We start with a small binder, 71 residues long, built against a bacterial MutT/nudix family protein; the target sequence used here may be one domain of it. All the structures and outcomes below are computed: we hear how binding is predicted to change, and nobody has measured it.

The target chain reads: MRHTMHFGFKWEVASMFCPRCGIESLQKRSEKEFACGCGFHYFQNVASAVMVALCWQDEVLVAVRGREPGKGLLDLPGGFVDPGESLEEALVRELKEELGLDLGIEAPRYVGSFANVYPYDDVVYHTCDTVFMLELAHKPAVTAAACEWRKLREIYPTEFAFRSTGAAIGQLQRLRG
The starting binder reads: MRRRVIAFALLFQGRRLRVEISEDARSLRIEGAEALSAFLASESDEYRAYFIAFRYRGQTYIQLVSVLKRR

Structure prediction before any mutation:
Amino acid sequence: MRHTMHFGFKWEVASMFCPRCGIESLQKRSEKEFACGCGFHYFQNVASAVMVALCWQDEVLVAVRGREPGKGLLDLPGGFVDPGESLEEALVRELKEELGLDLGIEAPRYVGSFANVYPYDDVVYHTCDTVFMLELAHKPAVTAAACEWRKLREIYPTEFAFRSTGAAIGQLQRLRG
Amino acid sequence: MRRRVIAFALLFQGRRLRVEISEDARSLRIEGAEALSAFLASESDEYRAYFIAFRYRGQTYIQLVSVLKRR
Repeated sequence: MRHTMHFGFKWEVASMFCPRCGIESLQKRSEKEFACGCGFHYFQNVASAVMVALCWQDEVLVAVRGREPGKGLLDLPGGFVDPGESLEEALVRELKEELGLDLGIEAPRYVGSFANVYPYDDVVYHTCDTVFMLELAHKPAVTAAACEWRKLREIYPTEFAFRSTGAAIGQLQRLRG
Repeated sequence: MRRRVIAFALLFQGRRLRVEISEDARSLRIEGAEALSAFLASESDEYRAYFIAFRYRGQTYIQLVSVLKRR
């Protein structure tokens, strides 16, 4: 079977209709940039997300996803960074919103950052997921129904819905032995 | 003309804006923002890509939204 030729000729690649002029002349110049000869430009931004591995001794708090994508698979607490927030501010807000935790965060430890493709309610988002770790002195009471403490060494990264959180857990396992 | 409506939640600035758009983008409703216009920019077997324009907290936004087709 012959696949699509990739010679870089714009008129051989399906283009999009431009929302300014209505002509099928909007060119995708990169993963983020779209432009039309009429002068219309659009830049698709990447969303920022923060996630956290709450650790107590040899255990980590994980969430079980209640909806697609990856219903029934593991996830980490977190969410999108809001406008005007630092990563740390988003972390504090998400911990309170998702887990009911009012933690004083002195210095969360950076585990890694990972690109992700996240479908939410049929809309595709491209995200940069920044994962932190917090070492806790004791297990806090959490209010979220779908969270559980798991022994870190007993989790397989493939149990996670997203490559980003799976990769983060793998890195955490390497860091903690 | 297509009259089927697609409904989804658009994540925007930490909010969930409920969007209802016809498949051909001739109608647009948004709960949580003022709908201005929609435009079907492309369609494949996997998704429809729309430009959605709306006003939120006094500012006008345009976003390219890729909506997956259901299987």

How does this binder sit? Mostly by its strands, against a largely greasy face of the target. On strand 1, the binder's F8 rests on the target's V123, A9 lies by D121, and L11 nestles among F80, Y120 and Y125. On strand 6, L64 reaches M16, F34 and Y42, while I62 covers F40 and V65 meets V123. F51, on strand 5, fills a pocket of P19, L26, F40 and Y42. Around this greasy core run polar ties: backbone hydrogen bonds from A9, L11, A41, L64, S66 and L68, and a salt bridge from R70 to the target's D122. This design is our first baseline, and each mutant is judged against the baseline of its moment.

## R16Y

Does the R16Y mutant enhance binding to the target? No, it is predicted to reduce binding, and the baseline stays. R16 is on strand 2 of the binder, where it hydrogen-bonds to the target's Y120 and lies against it, though it also sits near R67, a like charge. The mutant's pose is too uncertain to say what Y16 touches. Perhaps arginine's long, polar reach to Y120 is worth more than relief from R67.

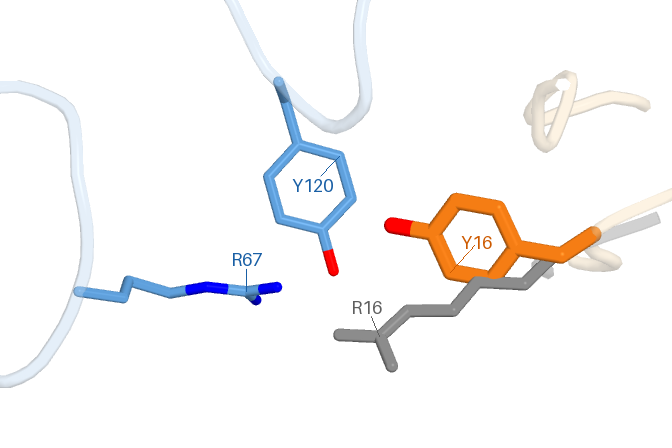
R16Y close-up, with the old side chain in gray, the new one in orange and the target's R67 and Y120 in blue. Throughout, dashed lines are the polar contacts of just the one model drawn; the text goes by what most predictions agree on, which may be fewer bonds.

## I62L

Evaluate I62L: better binder, worse binder, or equivalent? Much the worse binder, by prediction, so the baseline is unchanged. I62, on strand 6, lies on the target's F40. Leucine is just as greasy and almost the same size, so what is left to differ? Shape: the two branch at different points. That may be what matters against F40, but without a reliable pose for the mutant it remains a guess.

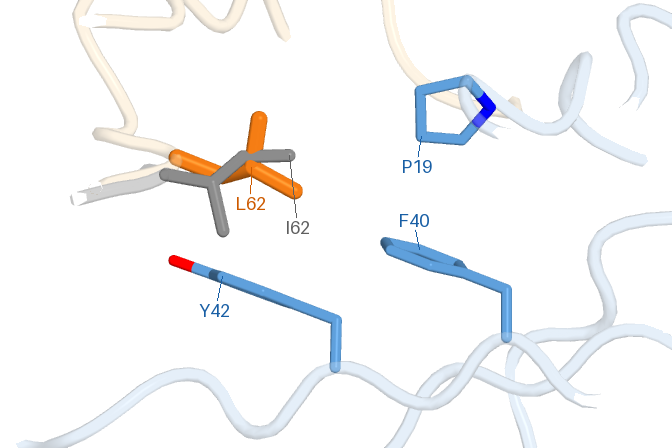
I62L laid onto the earlier design's pose, with the target's P19, F40 and Y42.

## F8M with R16H

F8M and R16H together: keep or toss, binding-wise? Toss; predicted binding worsens, and the baseline holds. F8 sits on strand 1 against the target's V123, and R16 is the strand 2 arginine that bonds to Y120. The pair gives up an aromatic ring at one site and arginine's long side chain at the other. Either loss could hurt, but the swaps come together and the mutant's pose is unclear, so we cannot divide the blame.

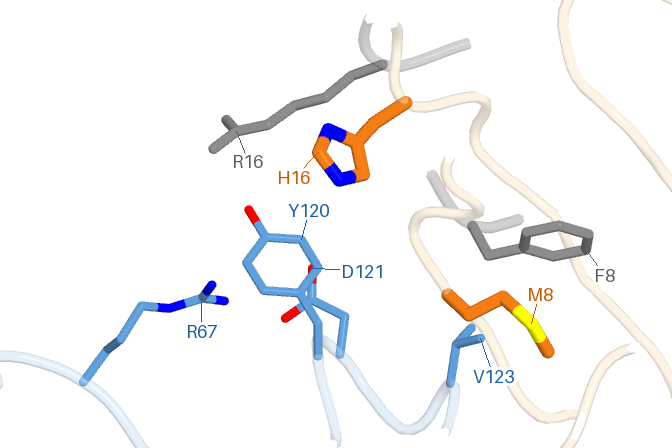
R16H and F8M shown together, with the target's R67, Y120, D121 and V123.

## V65A

Does V65A enhance binding of the binder to the target? No, it is predicted to reduce it severely, and the baseline remains. V65, on strand 6, presses against the target's V123, one greasy side chain on another. Alanine is still nonpolar but smaller, so it probably leaves that contact underfilled. The model does not settle on a pose that would let us check.

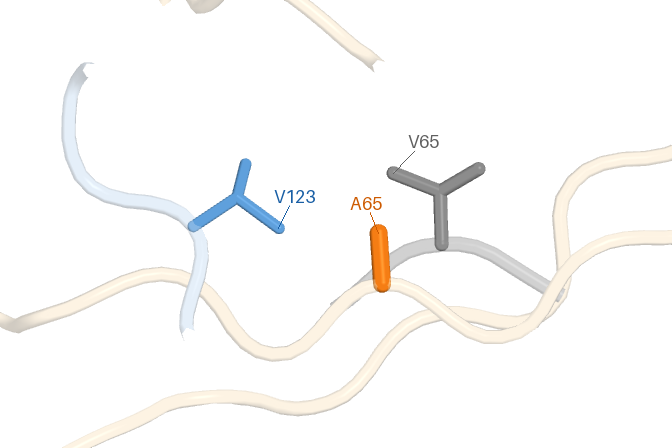
V65A close-up, with the target's V123.

## F8G

Evaluate F8G: better, worse, or equivalent? A far worse binder, the prediction says, and the baseline stands. Here position 8 changes alone. The baseline's F8 covers the target's V123; glycine has no side chain with which to cover anything. Losing that greasy surface is the likely reason, although where the mutant would actually settle is not predicted with confidence.

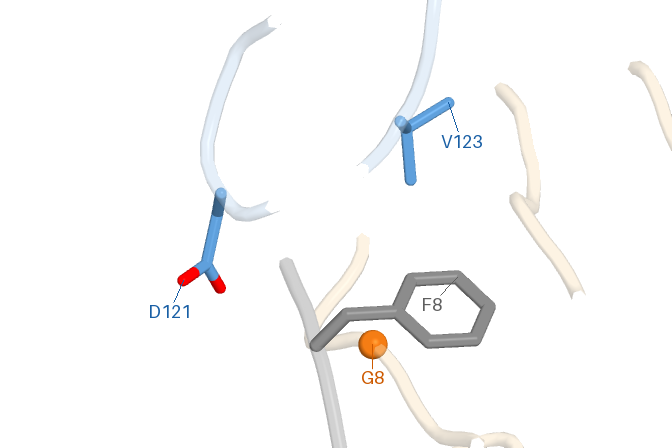
F8G laid onto the earlier design's pose, with the target's D121 and V123.

## L64Q

L64Q: keep or toss? Toss; binding is expected to worsen, and the baseline is kept. L64, on strand 6, sits among the target's M16, F34 and Y42, while its backbone hydrogen-bonds to Y42 and Q44. Glutamine is similar in length but polar, and a polar group probably pays a price in such greasy company. Whether the backbone bonds survive is unknown, since the mutant's pose is not dependable.

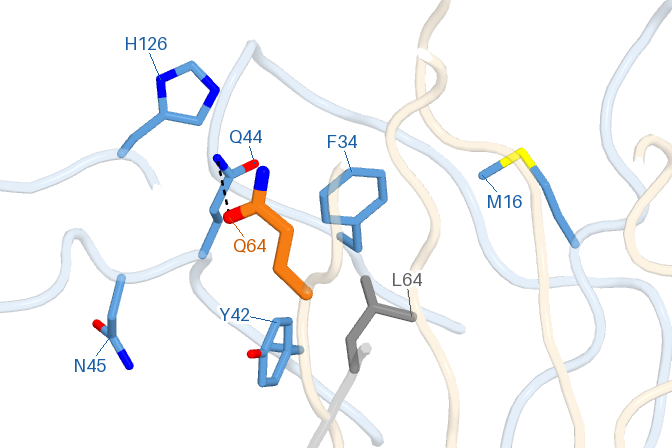
L64Q close-up, with the target's M16, F34, Y42, Q44, N45 and H126.

## Q63M

Does the Q63M mutant bind better? Yes, its predicted binding is far stronger, and it becomes the new baseline. Now look for the reason. Q63, next door on strand 6, only grazes the target's Y42, and M63 only grazes it too. Methionine is greasier than glutamine, but the contacts do not account for so large a gain, and we should leave it unexplained.

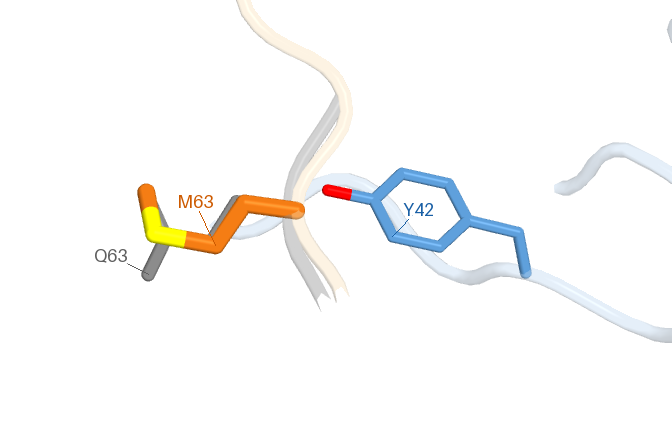
Q63M close-up, with the target's Y42.

## F39Q

Evaluate F39Q against this M63 baseline: better binder, worse binder, or equivalent? Equivalent, or close to it, by prediction; the baseline is not replaced. F39, on strand 4, spreads over the target's F17, C18, P19 and G22. Q39 keeps only F17. Contacts are lost, yet the predicted binding hardly moves, which suggests that the big ring at this position earns little for all the surface it covers.

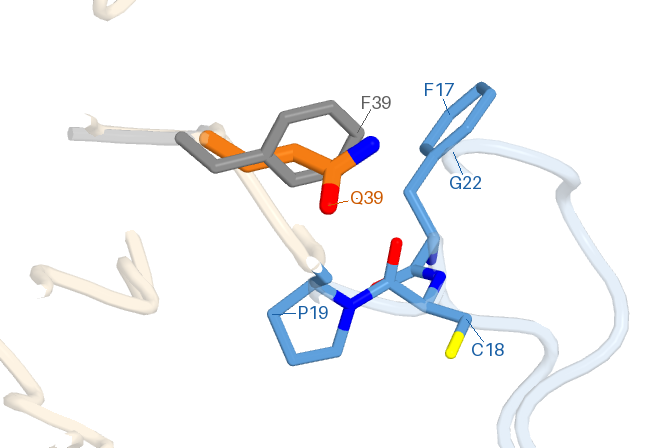
F39Q close-up, with the target's F17, C18, P19 and G22.

## L11F with L68F

L11F and L68F together: keep or toss? Toss; predicted binding falls sharply, and the baseline stays. L11, on strand 1, sits among the target's F80, Y120 and Y125, with a backbone hydrogen bond to Y125. L68, on strand 6, touches F9, P119, D122 and V124, and its backbone bonds with that of D122. Both swaps put a bulky ring where a leucine was, and crowding is a fair suspicion. With two changes and no trustworthy pose, which one does the harm?

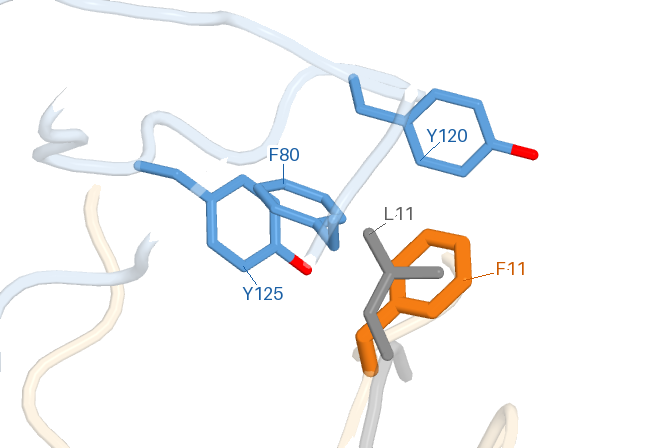
L11F from the double mutant, with the target's F80, Y120 and Y125.

## L11F

Does L11F by itself enhance binding? No, it is predicted to reduce binding greatly, and the baseline holds. So this swap is damaging without any help from position 68, whose own effect stays unknown. This time the pose can be read. F11 keeps F80, Y125 and the backbone hydrogen bond to Y125, but loses its contact with Y120; elsewhere, F39 lets go of G22. The larger, stiffer ring probably fits this site less well than leucine.

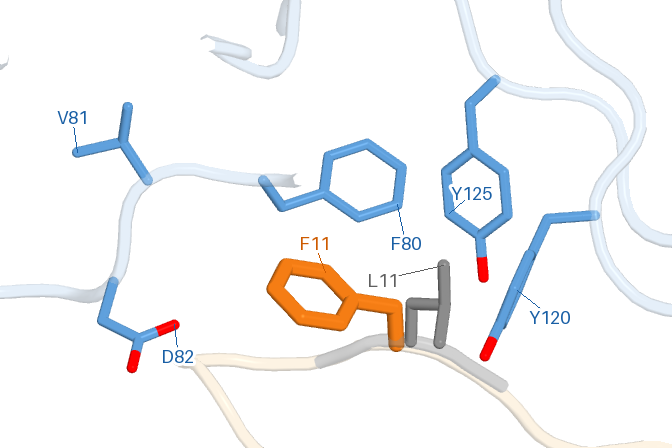
L11F as a single swap, with the target's F80, V81, D82, Y120 and Y125.

## A9V with F39V

Evaluate A9V plus F39V: better, worse, or equivalent? The better binder, by prediction, and the pair joins M63 in the new baseline. On strand 1, A9 touches the target's D121 and hydrogen-bonds to it through its backbone; V9 keeps both and adds contact with Y120. On strand 4, V39 holds on to F17 and P19 but gives up C18 and G22. A little more greasy surface at 9, or a smaller side chain at 39? This mutant alone cannot say.

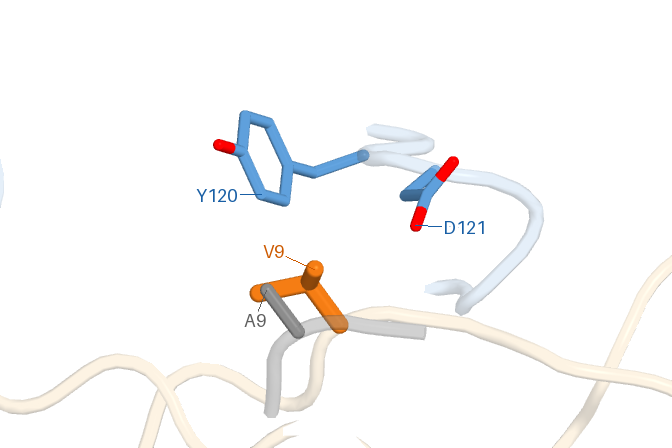
A9V from the double mutant, with the target's Y120 and D121.

## V9A

V9A, which puts the alanine back while V39 stays: keep or toss? Either. Predicted binding is about the same, so the baseline keeps V9. A9 loses the contact with Y120 but retains D121 and the backbone hydrogen bond to it. This swap also answers the last question, since it leaves F39V standing without A9V. Most of the pair's predicted gain therefore seems to come from position 39, and the extra touch on Y120 appears to add little.

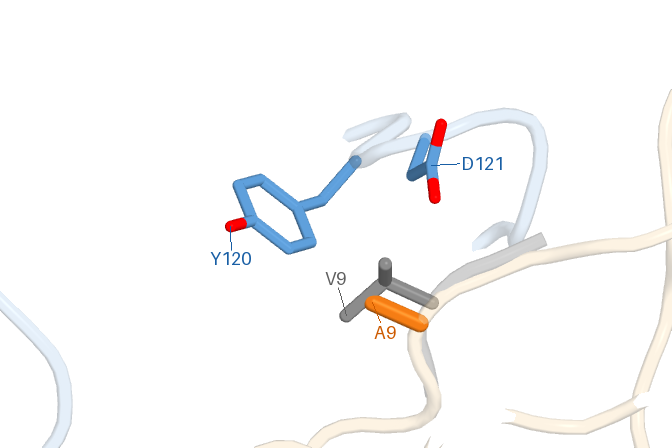
V9A close-up, with the target's Y120 and D121.

## F8H with F51I

Does the mutant carrying F8H and F51I enhance binding? No, a large loss is predicted, and the baseline is unchanged. F8 covers the target's V123; F51, on strand 5, fills the pocket of P19, L26, F40 and Y42. Histidine is more polar than phenylalanine, and isoleucine lacks the ring. Both changes look unfavorable in greasy surroundings, but the two are not separated, and the model gives no firm view of the new contacts.

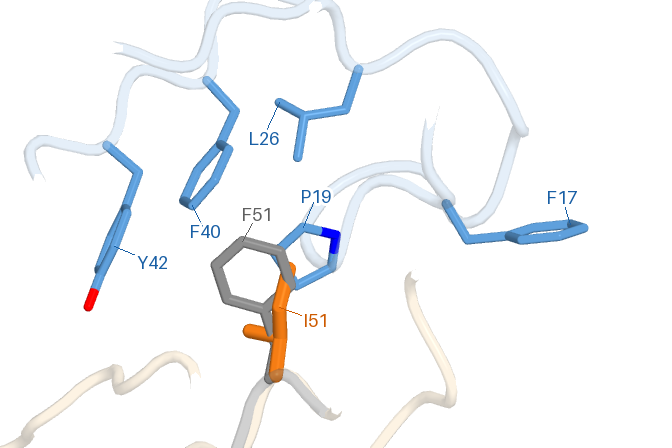
F51I from the double mutant, laid onto the earlier design's pose, with the target's F17, P19, L26, F40 and Y42.

## Q13V

Evaluate Q13V: better binder, worse binder, or equivalent? A worse binder, it is predicted, and the baseline remains. Q13 sits in a loop after strand 1 and lies along the target's P83. V13 makes only a faint contact there. Valine is greasier, but it is also shorter, and the lost reach is the likely trouble.

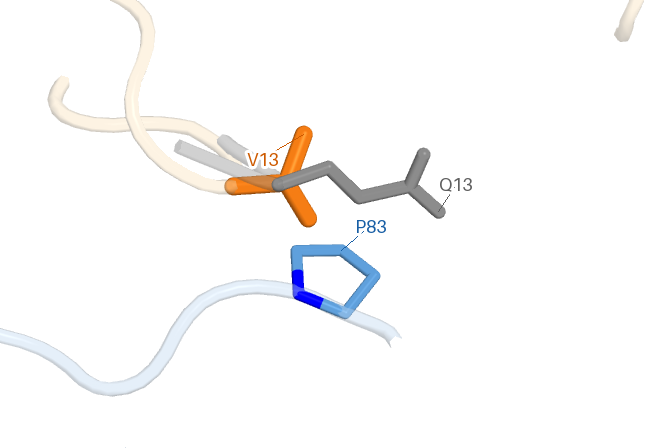
Q13V close-up, with the target's P83.

## S66A

S66A: keep or toss? Keep; predicted binding improves, and A66 enters the baseline. S66, on strand 6, shares a backbone-to-backbone hydrogen bond with the target's V124. A66 retains it and also touches F9, W11 and V124. Nearby, the binder's S44 gains a hydrogen bond to E12 and Y47 now meets F9 and W11, while V39 loses F17 and S42 loses M16. A small nonpolar side chain probably suits these greasy neighbors better than serine's hydroxyl.

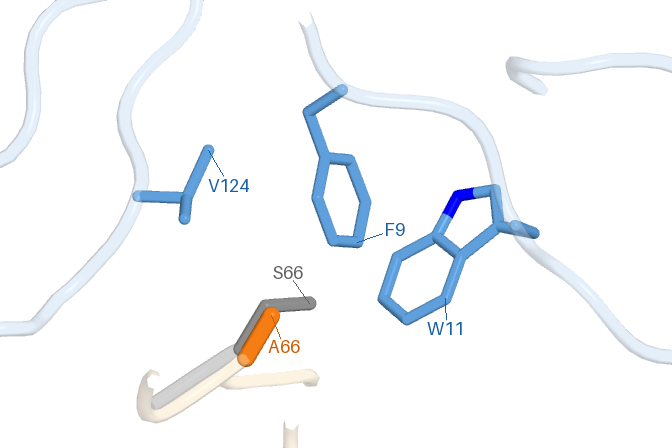
S66A close-up, with the target's F9, W11 and V124.

## What this target wants

The last baseline is the best design of the run. It carries A9V, F39V, Q63M and S66A, and is predicted to bind far better than the start.

The final binder reads: MRRRVIAFVLLFQGRRLRVEISEDARSLRIEGAEALSAVLASESDEYRAYFIAFRYRGQTYIMLVAVLKRR

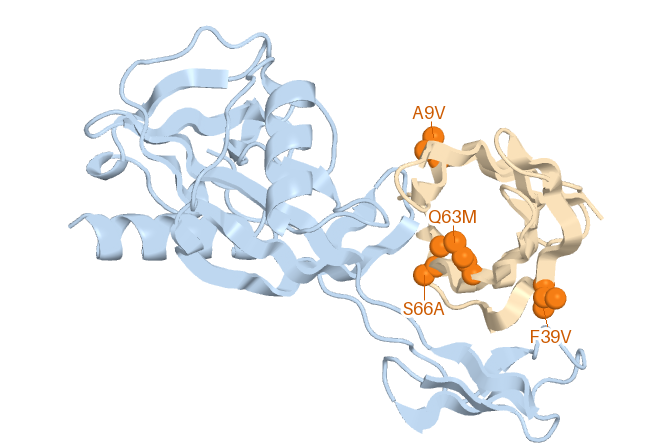
The whole final complex, target in pale blue and binder in pale orange, with the side chains that differ from the start as orange spheres.

So what do the predictions favor? First, greasy side chains of the right shape on strands 1 and 6. Leucine at 11 suits F80, Y120 and Y125, and phenylalanine is too much there. Isoleucine at 62 and valine at 65 are preferred to close relatives. Position 64 wants leucine rather than polar glutamine. Position 8 needs a real side chain, and phenylalanine is the safest choice, though methionine and histidine were only tried alongside other swaps. Phenylalanine at 51 looks well placed in its pocket, but it too was never tested alone, and neither was leucine at 68.

Second, modest side chains where bulk earns little. Valine at 39 seems better than phenylalanine, alanine at 66 beats serine, and position 9 accepts alanine or valine.

Third, polar residues where they have a partner or a reach to make: arginine at 16 for Y120, glutamine at 13 for P83. The salt bridge from R70 to D122 is sensible to keep, though no swap tests it. Methionine at 63 is strongly favored for reasons the contacts do not reveal.

What to avoid? Polar groups set among the target's greasy residues, side chains trimmed away from V123, and extra bulk at position 11.